The target is a bacterial N-acetyltransferase: MSSDEITITNNPEKGRYETTVDGKLALLEYRDAGGQRYYTHTEVPPALEGRGIGSRLACAALDEAQAQQLSIVPLCPFVRSYIDRHPEYKPLVKF

The starting binder is a nanobody: QVQLVESGGGLVQAGGSLRLSCTASGRTSDIEVMAWFRQAPGKERDRVSAIFEGGVLIWYHDSVKGRFTISRDNAKNTVYLQMNSLKPEDTAVYYCAALAVFDLRELRPEEYWGQGTQVTVSS

The predicted pose of the binder on its target:
């Protein structure tokens, strides 16, 4: 019915949060190492820009990290900026 | 690889200030985080502060918030820790650390540590 209700899924085999909108894949990659989750890359196809999809990927990833009390390392500039704007996630940041 | 050299430690009276410096050399373009840790006698090494690449995201331990300030001079590959309102409990060896990430495909985070600089705060 409405494509406004996008679904963000965690694909642990590929290490990424992802969604497909209008047949195009948007993603936020992560790797787990040393007891920490590293957010490494965010990619939103140009055709999907301006629709808030990157922020929704970051929100889904960080909400799950918060719910599971994961230690995180934001290597991706997009995720760093998101955390700066949403400081409730800062306590999860470890190194 | 990456080498880190700290300076600026010393003896200071309570209420005083010190500024620590940490200069990175080697493969510095791969550094994602630079941080300060400290280890007091008989204690485990503890996190003090960190600054991420780009300089926007900064982290402080609650015990130093409002007293310590981390900053970066990108031209010199140097990170500073300005320590104000020092207390005897701040006495420790302060270590500079860097997290570098090589090889984007494999994601290999590597930690580098300086030799440490002693900070002693007397009553």
């Amino acid at each position: 019915m409405s494509s406004d209700e996008i679904t963000i899924t965690n694909n642990p085999e590929k290490g990424r949060y992802e969604t497909t909108v209008d047949g195009k894949l948007a993603l936020l990659e992560y790797r787990d190492a040393g007891g920490q989750r590293y957010y490494t890359h965010t990619e939103v196809p140009p055709a999907l820009e301006g629709r808030g999809i990157g922020s929704r990927l970051a929100c889904a990833a960080l909400d799950e990290a918060q719910a599971q009390q994961l230690s995180i390392v934001p290597l991706c500039p997009f995720v760093r900026s998101y955390i700066d704007r949403h400081p409730e996630y800062k306590p999860l940041v470890k190194f | 690889q990456v080498q880190l050299v700290e300076s600026g430690g010393g003896l200071v009276q309570a209420g005083g200030s010190l500024r620590l410096s940490c200069t990175a050399s080697g493969r510095t373009s791969d550094i994602e985080v630079m941080a300060w840790f400290r280890q007091a006698p008989g204690k485990e090494r503890d996190r003090v502060s960190a600054i991420f690449e780009g300089g926007v995201l900064i982290w402080y331990h609650d015990s130093v918030k409002g007293r310590f300030t981390i900053s970066r001079d990108n031209a010199k590959n140097t990170v500073y820790l300005q320590m104000n309102s020092l207390k005897p409990e701040d006495t420790a060896v302060y270590y500079c650390a860097a997290l570098a990430v090589f090889d984007l495909r494999e994601l290999r985070p590597e930690e580098y540590w300086g030799q440490g600089t002693q900070v002693t705060v007397s009553s």

The site spans the target's strand residues R31, A33, Y38, V73 and P74, loop residue L75, helical residues including R80, D84 and K90, and the tail from V93 to F95. Numbering is sequential along each chain, not an antibody scheme, and every mutation is in the binder. All structures and binding effects here are model predictions, so experiments might show otherwise.

The first step makes E32->L in CDR1 with V101->W and L107->Q in CDR3. This binder is a weaker predicted hit than the running best, the starting design. Originally E32 forms a salt bridge with target R80, E32 and V101 touch target L75, and L107 rests on target R31. The variant has no reliable pose, so its contacts cannot explain the loss.

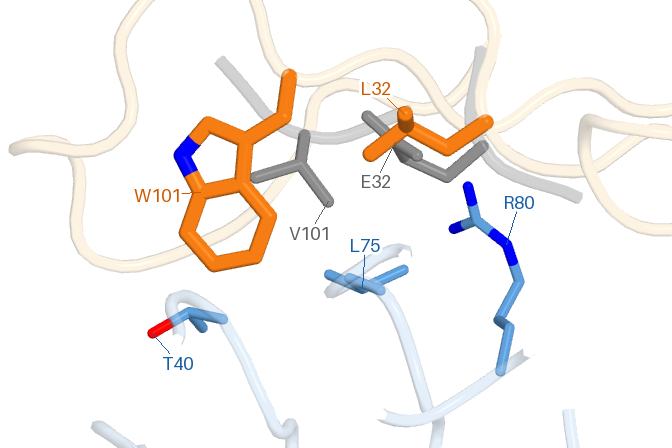
V101->W and E32->L near target T40, L75 and R80, with old side chains gray, new ones orange and target residues blue. Only one of the repeated predictions is pictured each time, with dashes for its possible hydrogen bonds; the discussion ignores those that don't recur across predictions.

The next step tries E32->V alone. The prediction is probably no real difference in affinity. Valine gives up the salt bridge to target R80 but still touches target L75, suggesting that the charge is dispensable. The starting design remains the running best.

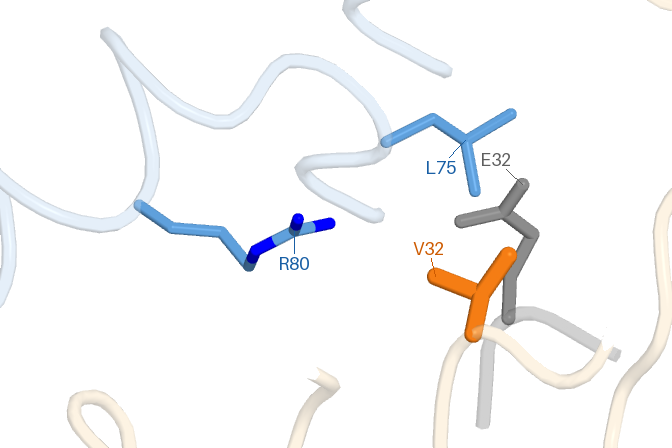
E32->V beside target L75 and R80.

With A35->M in CDR1 and A50->V in CDR2, predicted affinity decreases. Both alanines lie against the ring of target F95. The variant cannot be placed with confidence, but larger side chains plausibly crowd the space that ring occupies.

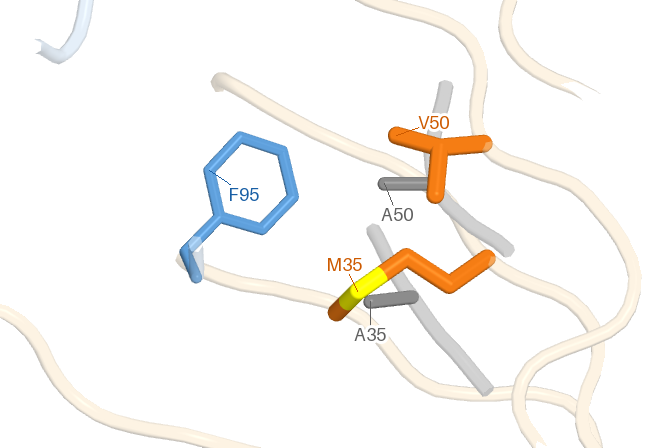
A35->M and A50->V around target F95.

The model suggests that F52->M in CDR2 with L107->T in CDR3 leaves affinity far lower than before. F52 lays its ring against target P74, R80 and V93, while L107 meets target R31. Methionine lacks that flat face and threonine has less reach, though without a dependable pose neither can be singled out.

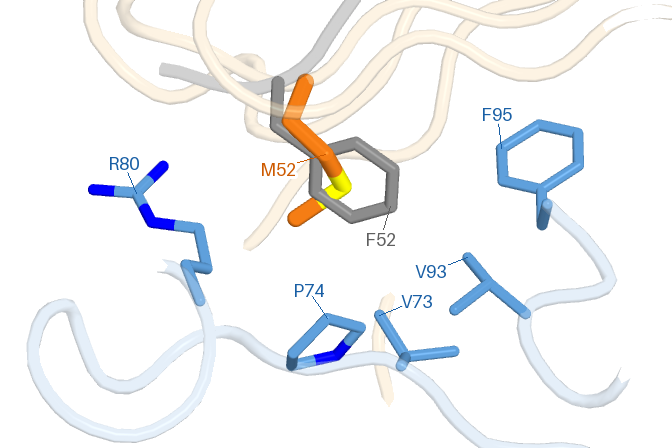
F52->M among target V73, P74, R80, V93 and F95.

The binder with V33->I in CDR1 and E53->D in CDR2 is a stronger predicted hit. V33 had no steady contact, whereas the longer isoleucine reaches target F95. Position 53 loses its backbone hydrogen bond to target R80. Elsewhere, framework R47 bonds to the backbone of target V93, and binder I58 and W59 engage target K90, although some packing on target D84, L75 and F95 is lost. Either mutation may be responsible, and both enter the running best.

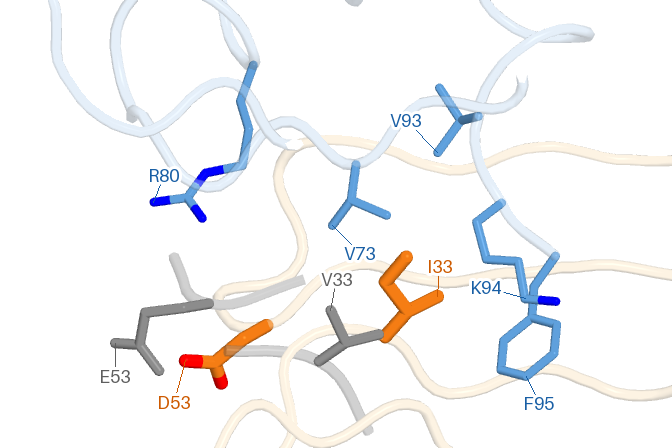
V33->I and E53->D with target V73, R80, V93, K94 and F95.

For F52->L and L57->D, both in CDR2, the forecast is probably a loss in affinity. Leucine at 52 keeps target R80 but loses target P74. L57 had covered target I83, D84 and K90, and its replacement puts a negative charge near D84, where repulsion is likely. The hold of binder I58 and W59 on target K90 also goes.

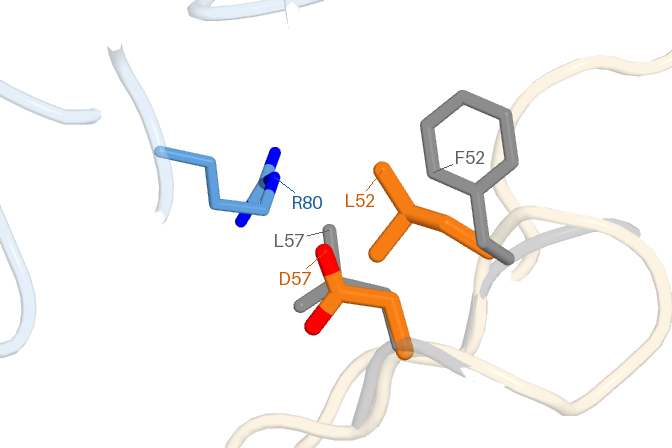
L57->D and F52->L near target R80.

As a result of F52->V with A98->M in CDR3, modelled affinity falls. Valine also keeps target R80 while losing target P74, and position 98 only grazes target F95 before and after. Binder E32 and A35 lose their contacts too. A smaller residue at 52 may leave this surface poorly filled.

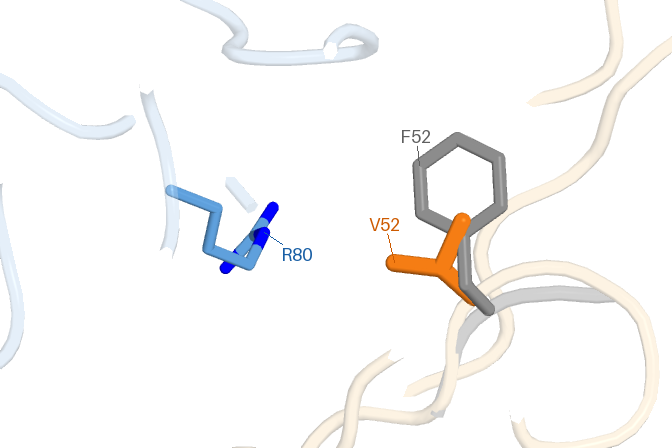
F52->V near target R80.

The model suggests that L99->T and V101->P in CDR3 leave affinity much lower. L99 nestles against target V73 and F95, while V101 only brushes target Y38 and L75. No credible pose emerges. Threonine offers less nonpolar surface and proline restricts the backbone, so either could be at fault.

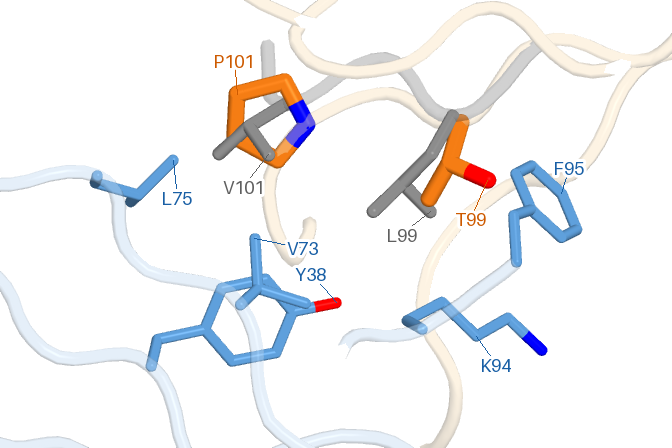
L99->T and V101->P with target Y38, V73, L75, K94 and F95.

The binder with F52->W, L107->V and, also in CDR3, E111->M is a far weaker predicted hit. The original residues span the site: F52 on target P74 and R80, L107 on target R31, A33 and Y38, and E111 in a salt bridge with target K94. Methionine cannot keep that charge pair and tryptophan may be too bulky, but the pose is too uncertain to tell.

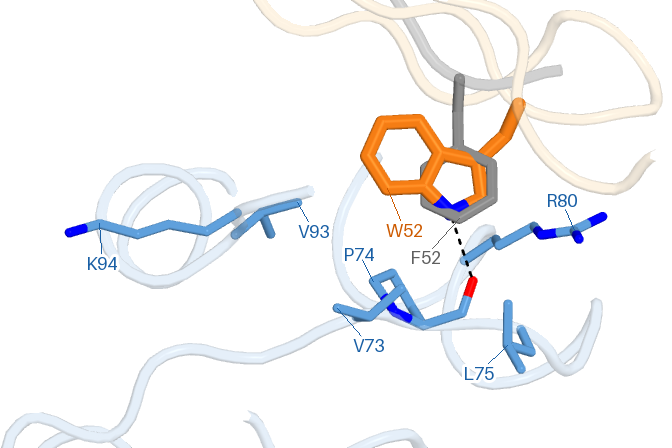
F52->W among target V73, P74, L75, R80, V93 and K94.

The next step combines I33->V with F52->I and I58->L in CDR2, and probably brings a large loss in predicted affinity. It shortens the side chain reaching target F95, removes the ring on target P74 and R80, and alters the residue whose backbone bonds to target K90. With no trustworthy pose, their effects cannot be separated.

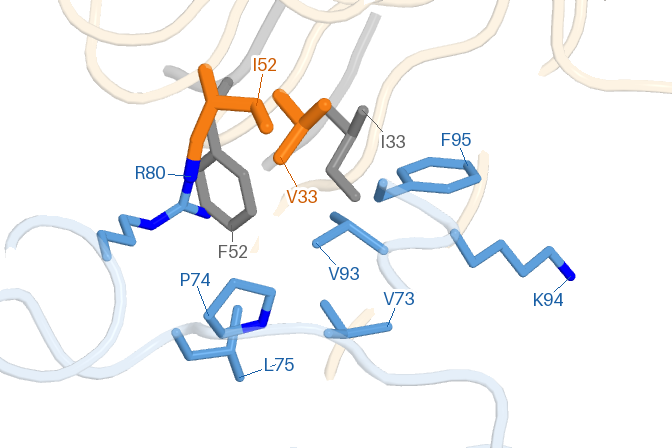
F52->I and I33->V with target V73, P74, L75, R80, V93, K94 and F95.

As a result of L107->M alone, predicted affinity drops sharply. Leucine sits against target R31, A33 and Y38, and the variant yields no secure pose. Methionine is similarly nonpolar, though unbranched and more flexible, and the contacts do not explain so large an effect.

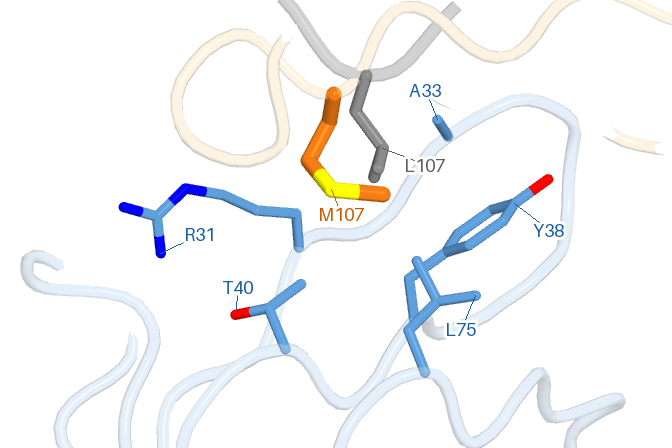
L107->M beside target R31, A33, Y38, T40 and L75.

The model suggests that V56->Q in CDR2 with E111->W leaves affinity lower than before. V56 only skims target D84, while glutamine finds a hydrogen bond to target S81. Tryptophan keeps target F95 but gives up the salt bridge to target K94. Binder I33 leaves F95, and the bonds to target V93 and K90 disappear. These losses appear to outweigh the new bond.

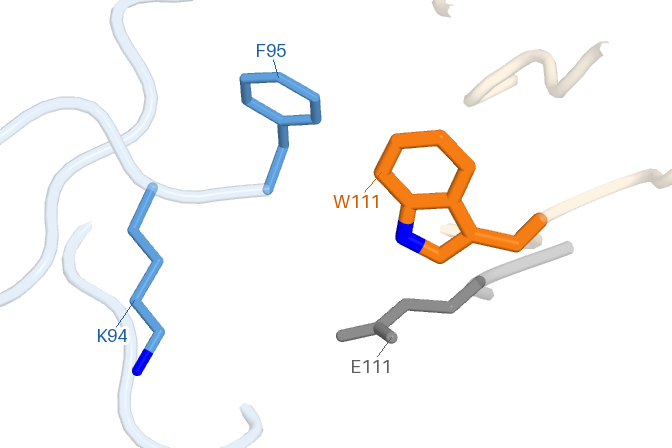
E111->W beside target K94 and F95.

The next step returns to E32->V, now alongside I33 and D53. This binder is a stronger predicted hit and becomes the running best. As before, valine keeps target L75 and drops the salt bridge to target R80. The same local change was neutral earlier, so its value seems to depend on the surrounding sequence.

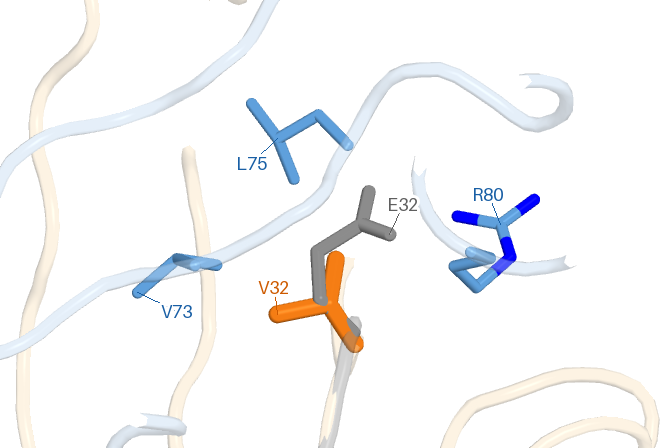
E32->V with target V73, L75 and R80.

For V32->R and I33->V in CDR1, the forecast is probably a large loss in affinity. Arginine still touches target L75, and valine keeps target F95 but loses target K94. The binder shifts, gaining a salt bridge from its D53 to target R80 while losing its bonds to target V93 and K90. The added charge or the shorter side chain could drive the move.

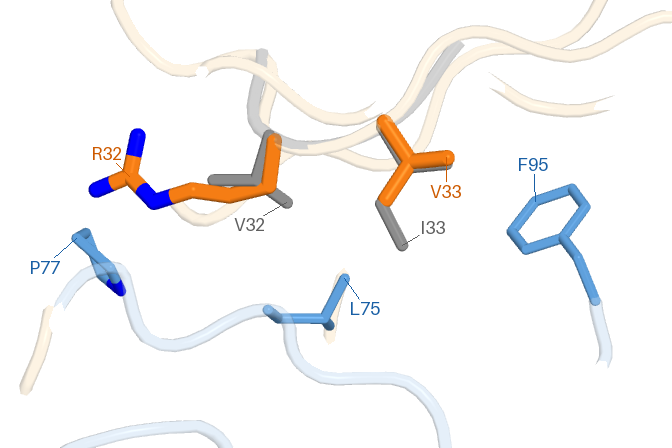
I33->V and V32->R with target L75, P77 and F95.

As a result of V56->T and I58->T in CDR2 with L107->M, predicted affinity increases. Threonine at 56 adds a hydroxyl and hydrogen bonds to target R80, where valine only grazed target D84. Position 58 keeps its backbone bond to target K90, though binder L57 loses that residue. Methionine retains target R31 and Y38 and adds A33 and L75. Since L107->M fared badly alone, it apparently depends on the threonines, V32 or both. All three mutations are carried forward.

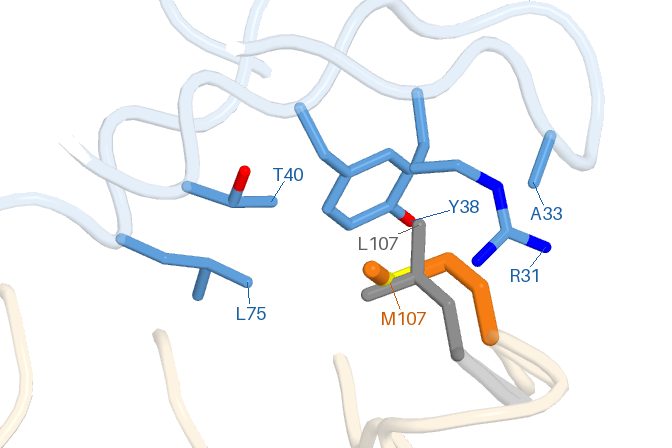
L107->M with target R31, A33, Y38, T40 and L75.

The model suggests that P109->L and E110->A in CDR3 leave affinity far lower. Proline lies on target A33 and Y38, but leucine makes no lasting contact, and position 110 makes none in either form. The binder shifts, and its R47 loses the bond to target V93. Proline's rigid ring may both cover the target and shape the loop.

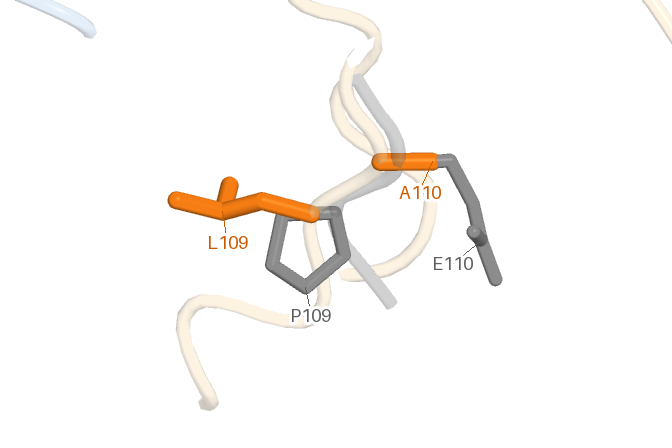
A close-up of P109->L and E110->A.

The binder with F102->I and R108->L in CDR3 is a far weaker predicted hit. Neither original residue steadily touches the target, and leucine at 108 actually gains target R31 and Y38. However, binder I33 loses target K94, F52 loses target L75, and R47 loses its bond to target V93. Residues outside the interface may therefore help position those within it.

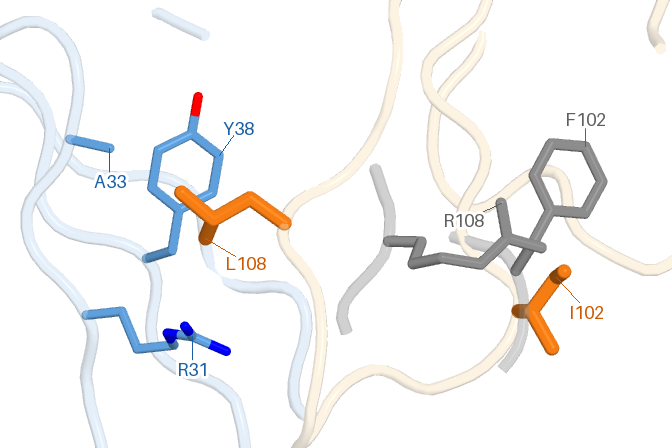
R108->L and F102->I with target R31, A33 and Y38.

The best design overall carries E32->V, V33->I, E53->D, V56->T, I58->T and L107->M. It is predicted to bind far better than the start, with a confidently modelled interface.

Its sequence is: QVQLVESGGGLVQAGGSLRLSCTASGRTSDIVIMAWFRQAPGKERDRVSAIFDGGTLTWYHDSVKGRFTISRDNAKNTVYLQMNSLKPEDTAVYYCAALAVFDLREMRPEEYWGQGTQVTVSS

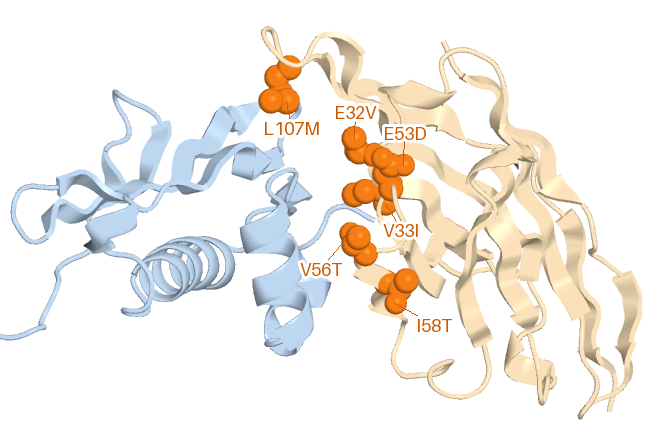
The final complex, with the target pale blue, the binder pale orange and side chains that differ from the start as orange spheres.

The predictions favor a binder that encloses target F95, using small alanines at 35 and 50 and larger nonpolar residues at I33, F37, L99, W59 and W113. Binder R47 hydrogen bonds to the backbone of the target's tail, and E111 pairs with target K94. Across target P74, L75 and R80, they favor a small nonpolar residue at 32, a small hydrogen-bonding one at 56, and phenylalanine at 52, where every replacement appeared in a poorer design, always with other mutations. Binder L57 covers target I83 and D84, and the backbone at 58 holds target K90. Target R31, A33 and Y38 suit nonpolar packing from P109 and from position 107, where methionine is favored only in the right background.

The same predictions argue against enlarging the alanines around target F95, placing an acid beside target D84, or disturbing the residues that seem to shape CDR3. They also discourage accepting a new contact at the expense of the bonds to target V93 and K90.